# Minibinder edits against a probable glycine cleavage system H protein

Target, a probable glycine cleavage system H protein from Thermoproteota (possibly one domain of it): MANVRGFNIPEDLHYDVKNHVWAKVLEDGTVKIGLDDVGQTLAKKILFVRIRKPGTKVPKGKALAVLESAKWTGPVPSPLSGEIVAVNEEIKKKPKLINEDPYGDGWIIILKPEKLKEDLKTLVTGEEALKAQEKDILERGIKKE

Starting binder, 75 residues: SEEAFYRFVFRWIDDPLFVSALINHGRRPHAKEAEKEALRRVKAAKTKEEKLKAVLEVMKKYGIGYTDFETEPLQ

Computed backbone of the complex, before any changes:
């Protein structure tokens, strides 16, 4: 797992760097989605999560969830168009999982993608993702603590 | 800034999930009343500008200020 200026940025994920959302293509062709380590740091301690229900079709760029911290109300825009097929019920009970384990137990939804190949072209992965994340971190002037 | 907050709200104003979350922020007294009023007015509004005005008026009525929010880190 790569570390970029103190933030964990797994190289094998696809990122919407601007919105700090990760996407992982699963073996069955569905896509797991969550907030990346930079995003969870910016949001601070998450107190409440509102997530769209399974069966909801979400266009790319529309909110799949809305997160709340003490001074935050932050939509999570979907990185892909698709239908929500699973929702993480554990983060509804324990929203801080998004802060503590953003790439594991802090996942938000699983999508069945509509146009996976096309939508993935709008995301970055590997070395390109590391560079884009570093640029964003520096431009925002953020530190993990 | 106040302008940054209004742009952020305007960007998401068409999403009732967002409006609900914004108005319920901090679980203030009368949050459920405020949420119902905001959602009703947003549903009745014909333009994004009218939706924004409705939400800002509900916020003012129930003591929700733009300084209660930090919007720069993500949005």
């Amino acid at each position: 797992m790569a570390n970029v200026r103190g933030f964990n940025i797994p190289e094998d994920l696809h990122y919407d760097v601007k919105n700090h959302v990760w996407a992982k293509v699963l073996e069955d062709g569905t896509v797991k989605i969550g907030l990346d380590d930079v995003g969870q740091t910016l949001a601070k301690k998450i107190l409440f999560v509102r997530i769209r229900k399974p069966g909801t079709k979400v266009p790319k760029g529309k909110a799949l969830a809305v997160l709340e911290s003490a001074k935050w109300t932050g939509p999570v825009p979907s990185p892909l168009s698709g239908e929500i097929v699973a929702v993480n019920e554990e983060i509804k009970k324990k929203p801080k999982l998004i802060n503590e384990d953003p790439y594991g137990d802090g996942w938000i939804i699983i999508l069945k993608p509509e146009k996976l190949k096309e939508d993935l072209k709008t995301l970055v992965t590997g070395e390109e993702a590391l560079k884009a994340q570093e640029k964003d971190i520096l431009e925002r002037g953020i530190k993990k603590e | 800034s106040e302008e940054a907050f209004y742009r952020f709200v305007f960007r998401w104003i068409d999403d009732p999930l967002f409006v609900s979350a914004l108005i319920n922020h901090g679980r203030r007294p009368h949050a459920k009343e405020a949420e119902k009023e905001a959602l009703r007015r947003v549903k009745a509004a014909k333009t994004k500008e009218e939706k924004l005005k409705a939400v800002l008026e509900v916020m003012k009525k129930y003591g929700i200020g733009y300084t209660d929010f930090e919007t720069e880190p993500l949005q």

The target site included a strand surface bearing Phe48, Val66, Thr73 and Pro75, with Arg50 and Arg52 supplying positive charge. It continued past Lys71 and Trp72 to a helical patch around Leu42 and Arg140. The starting binder met the strands mainly with its first two helices, while its C-terminal loop ran along the target's Lys71, Trp72 and Leu42.

No binding was measured; every structure and outcome described here is a prediction. Each trial was made on, and compared with, the best design so far, called the template.

Trial 1. The first edit was E70K, and predicted affinity for the target was maintained. Glu70, in the binder's C-terminal loop, lay against target Lys71 and shared a backbone hydrogen bond with it. Lys70 kept both contacts and added packing on target Trp72, but came near the like charge of target Lys44. A bond between backbones needs no particular side chain, which may explain why charge reversal was tolerated. The edit was not kept.

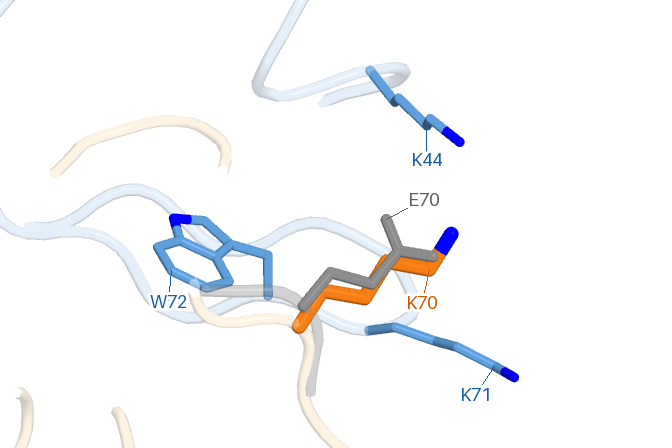
E70K beside target Lys44, Lys71 and Trp72, with the old side chain in gray, the new one in orange and target residues in blue. Each close-up shows one of several predicted models, with close polar atoms joined by dashes; the description keeps to bonds found in a majority of the models.

Trial 2. For L74F, the binding outlook was computed to be neutral. Leu74, near the end of the same loop, rested on target Leu42 and Trp72, whereas Phe74 rested on Trp72 alone. The larger ring apparently offered no net advantage in this setting, and the template was unchanged.

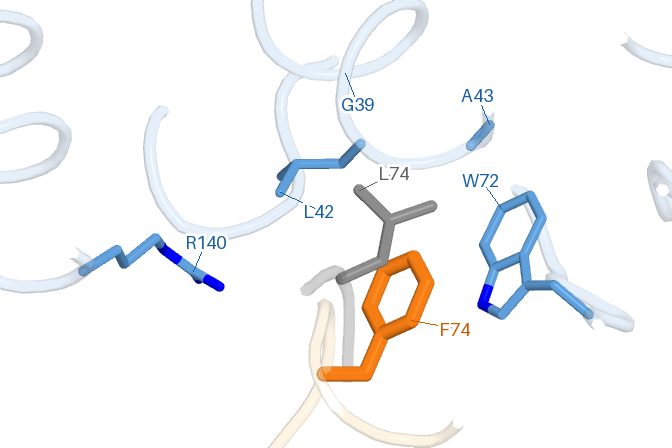
L74F with target Gly39, Leu42, Ala43, Trp72 and Arg140.

Trial 3. As for E72P, the binder was predicted to bind about as well as before. Loop residue Glu72 only grazed target Arg140, and Pro72 only grazed target Trp72. Proline restricts the backbone, but neither residue offered much direct contact. The starting design remained the template.

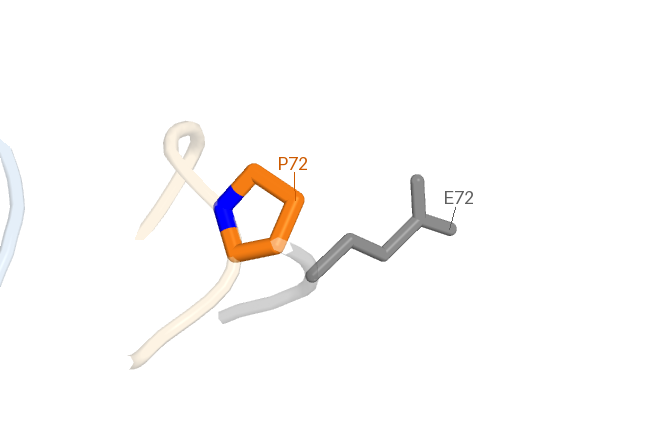
E72P, with no target residue close enough to be drawn.

Trial 4. Following E70Y, modelled affinity stayed close to that of the template. Tyr70 preserved the backbone bond and packing with target Lys71 and also reached target Trp72. Meanwhile, the backbone of binder Pro73 lost its hydrogen bond to target Arg140, possibly offsetting the added packing. The edit was dropped.

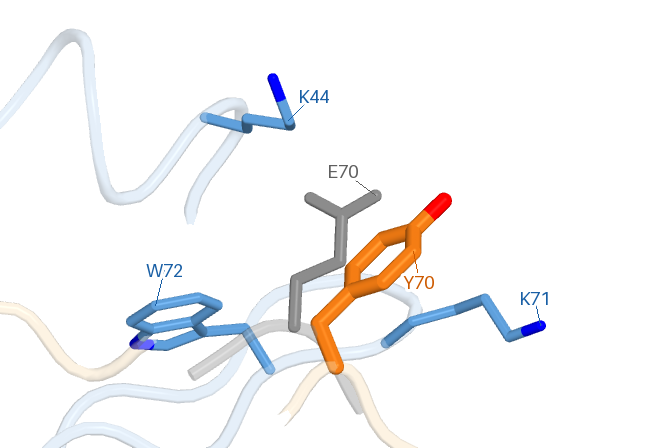
E70Y with target Lys44, Lys71 and Trp72.

Trial 5. The variant with L22D and F69S showed a predicted loss in affinity. In the template, binder Leu22 in helix 2 had brushed target Thr73, and Phe69 in the loop had packed against it. The variant could not be placed reliably on the target, so its contacts were unknown. Replacing two hydrophobic side chains with small polar ones may have weakened this patch or the binder's own fold. Both edits were discarded.

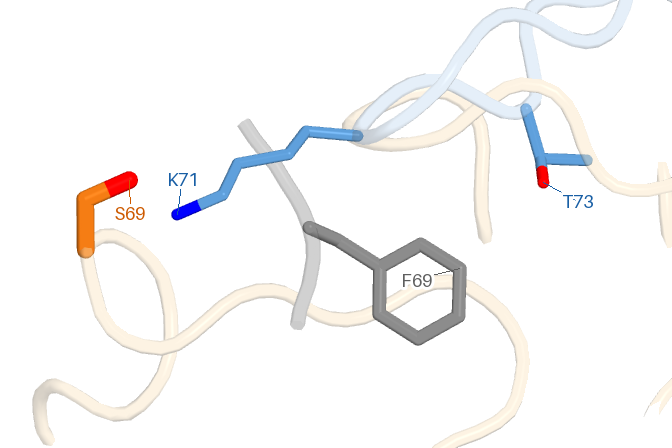
F69S near target Lys71 and Thr73, with the variant laid onto the earlier design's pose.

Trial 6. Modelling of L17F with E72P indicated improved binding. Leu17, in helix 2, had packed on target Arg50, Ala65 and Val66; Phe17 retained these and extended to Ile51 and Arg52. Pro72 again made only a glancing contact with target Trp72, and binder Asp15 gained a hydrogen bond to the backbone of target Ala63. Since E72P alone had been neutral, L17F was the likelier source of the gain. A flat ring plausibly suited this surface, where it could cover both small hydrophobic residues and the long stems of arginines. Both edits entered the template.

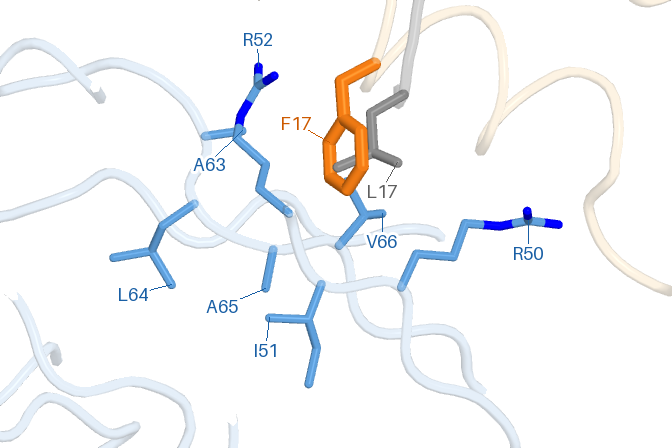
L17F with target Arg50, Ile51, Arg52, Ala65 and Val66.

Trial 7. The next edits were F8D and D15E, and predicted affinity worsened. Binder Phe8, in helix 1, had rested on target Pro75. Asp15, in the following loop, had formed a salt bridge with target Arg52 as well as its bond to the Ala63 backbone. No dependable binding geometry emerged for the variant. An aspartate would be a poor partner for a proline ring, and a longer glutamate might misplace the charge, but the two effects were not separated. Neither edit was retained.

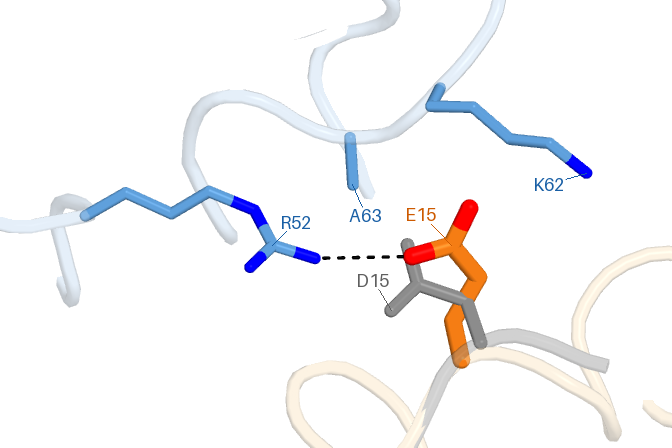
D15E with target Arg52, Lys62 and Ala63.

Trial 8. For R11T with F17K, the predicted binding outlook was strongly negative. Binder Arg11, in helix 1, had hydrogen-bonded to target Asn19 while lying near the like-charged Lys18, and Phe17 had covered the strand surface. The variant's position on the target was uncertain. Lysine at 17 would remove the ring and bring positive charge toward target Arg50 and Arg52, a plausible cause, although R11T may have contributed. The template stood.

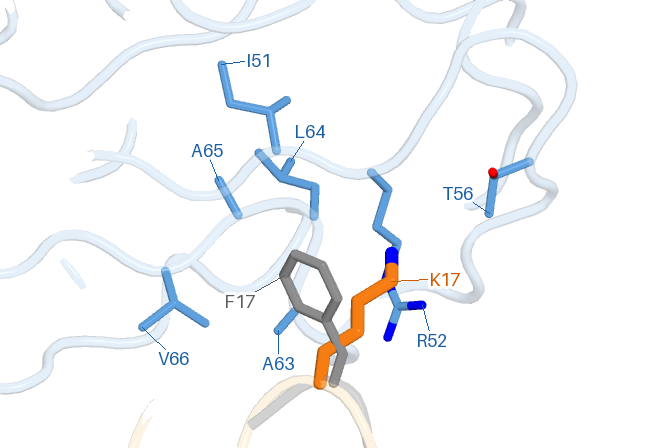
F17K near target Ile51, Arg52, Ala65 and Val66, with the variant laid onto the earlier design's pose.

Trial 9. As for A21L, F69Y and E70N together, the binder was expected to bind far worse. In the template, Ala21 in helix 2 sat against target Val66, and Phe69 against target Lys71. Glu70 had a salt bridge to target Lys44 in addition to its Lys71 contacts. The variant had no trustworthy bound arrangement. Leucine may have been too bulky for the space alanine occupied, but no single edit could be blamed, and none was kept.

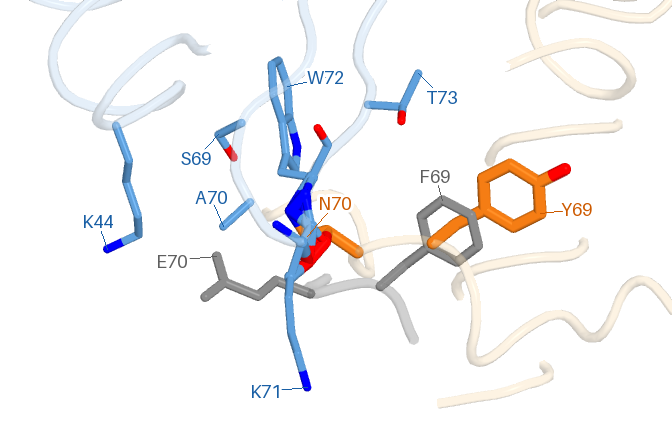
E70N and F69Y with target Lys44, Lys71, Trp72 and Thr73.

Trial 10. Following F18Y and E70N, predicted affinity increased relative to the template. Tyr18, in helix 2, packed on target Pro75 as Phe18 had. Asn70 gave up the salt bridge to target Lys44 but preserved the packing and backbone bond with Lys71, and the backbone of binder Thr67 gained a hydrogen bond to that same lysine. The Lys44 bridge thus seemed dispensable, and E70N alone was unlikely to explain the previous trial's loss. The gain could not be assigned to either edit, and both were carried forward.

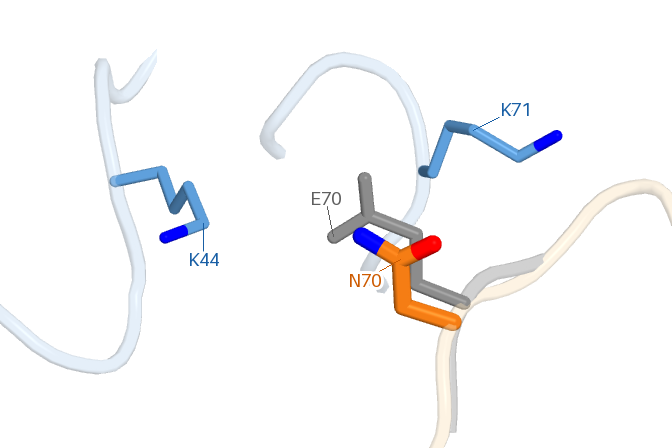
E70N with target Lys44 and Lys71.

Trial 11. The variant with E3K, P29K and L74F showed a computed gain in affinity. Binder positions 3, in helix 1, and 29, in a loop, had no persistent target contact before or after. Leu74 had packed on target His20 and Leu42, whereas Phe74 lay across Gly39, Leu42 and Ala43, where the small residues could leave room for a ring. Binder Phe69 also gained packing on target Lys71 and Trp72. Because L74F had been neutral in trial 2, any benefit from it probably depended on the surrounding sequence, and the lysines may have acted indirectly. All three edits joined the template.

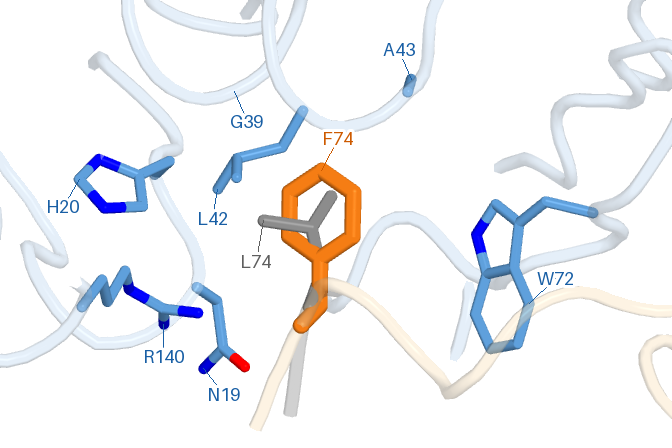
L74F with target His20, Gly39, Leu42, Ala43 and Trp72.

Trial 12. Modelling of R11K with Q75R indicated better binding. In this template, binder Arg11 had no lasting target contact, while Lys11 approached the like charge of target Lys18. The binder's terminal Gln75 had packed on that lysine, but Arg75 only skimmed it and target Arg140. These local changes did not explain the gain, although a salt bridge appeared elsewhere between Glu35, in binder helix 3, and target Arg50. Both edits were adopted.

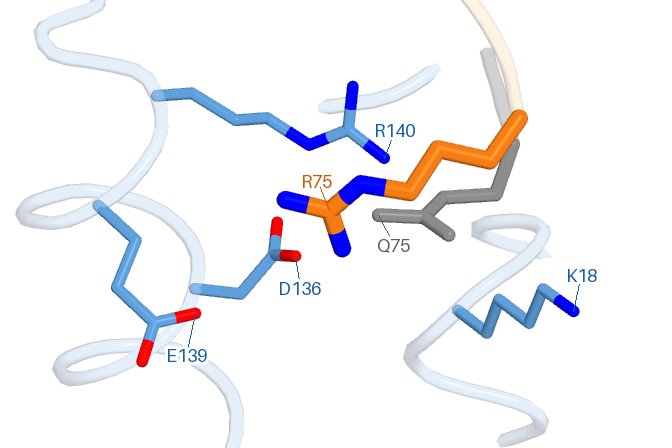
Q75R with target Lys18, Asp136, Glu139 and Arg140.

Trial 13. The next edit was G65K, and predicted affinity was maintained. Neither glycine nor lysine at this binder loop position engaged the target consistently, which fitted the neutral result. The edit was not kept.

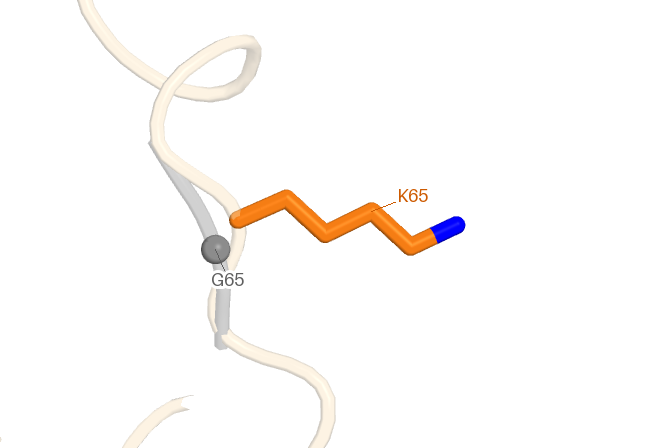
G65K, with no target residue near enough to be shown.

Trial 14. For Y18F, A21N and F74I together, the computed binding outlook was sharply negative. Phe18 still rested on target Pro75. Asn21 kept the contact with target Val66 and reached Arg50, while binder Glu35 lost its salt bridge to that arginine. Phe74 had covered target Gly39, Leu42, Ala43 and Trp72, but Ile74 touched only Leu42. The smaller hydrophobic footprint and a polar amide beside Val66 were both plausible causes. All three edits were discarded.

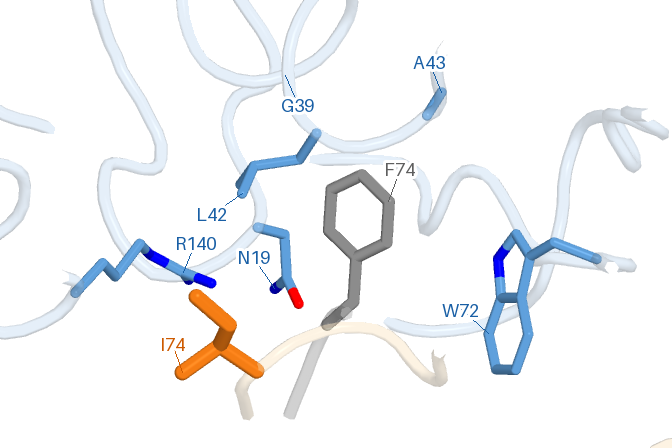
F74I with target Gly39, Leu42, Ala43 and Trp72.

Trial 15. As for V55L, the binder was predicted to bind better. Position 55, in helix 4, had no sustained target contact with either side chain. Elsewhere, binder Leu22 gained packing on target Thr73, the Asp68 backbone hydrogen-bonded to target Lys71, and Arg75 formed a salt bridge with target Glu139. The effect was presumably indirect, perhaps through altered packing within the binder. The variant became the template.

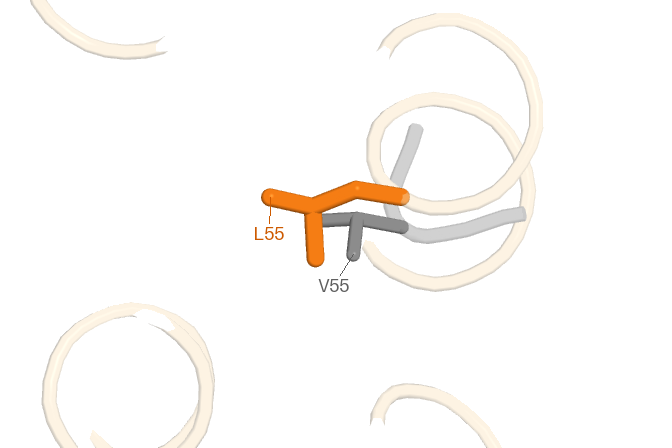
V55L, with no target residue within drawing range.

Trial 16. Following D15E and E35L, modelled affinity fell far below that of the template. Glu15 exchanged the hydrogen bond to the target Ala63 backbone for packing and a salt bridge with target Lys62. Leu35 could not replace the salt bridge from Glu35 to target Arg50 and made no stable target contact. Binder Tyr18 gained packing on target Thr73, and His25 a hydrogen bond to target Glu68, but the binder's Asp68 backbone lost its bond to target Lys71. The new contacts apparently did not compensate for those lost. Neither edit was tested alone, and neither was kept.

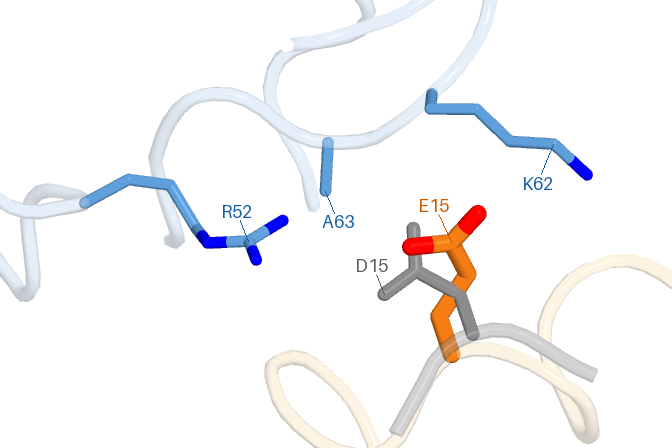
D15E with target Arg52, Lys62 and Ala63.

The best design overall came from trial 15. It carried E3K, R11K, L17F, F18Y, P29K, V55L, E70N, E72P, L74F and Q75R, and was predicted to bind far better than the start, with a confidently modelled interface.

Final binder: SEKAFYRFVFKWIDDPFYVSALINHGRRKHAKEAEKEALRRVKAAKTKEEKLKALLEVMKKYGIGYTDFNTPPFR

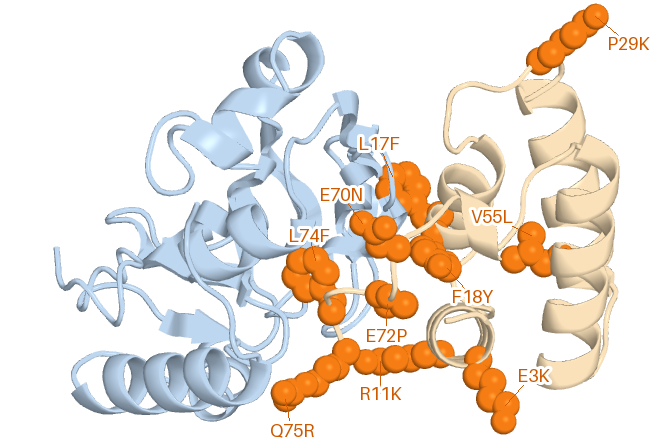
The final complex, with the target in pale blue, the binder in pale orange and side chains that differ from the start as orange spheres.

The predictions favored aromatic coverage of the target's strand surface. The clearest case was binder Phe17, across target residues 50 to 52, Ala65 and Val66. Binder Phe8, Trp12 and Tyr18 gathered around target Pro75, and His25 lay against target Lys71 and Trp72, although Trp12 and His25 were never varied. Small Ala21 sat on target Val66, and acidic Glu35 paired with target Arg50.

In the binder's C-terminal loop, the favored design held target Lys71 through backbone bonds from positions 67, 68 and 70, and position 70 tolerated varied side chains. Binder Phe69, Pro72, Pro73 and Phe74 packed around target Trp72, with Phe74 also covering the Leu42 patch, and Arg75 reached target Glu139.

The predictions disfavored variants that put charged or small polar residues at binder positions 8, 17, 22 or 69, enlarged Ala21, lengthened Asp15, removed the charge at 35 or replaced the ring at 74 with isoleucine. Each of these changes came with other edits, so they remain cautions rather than separately established effects.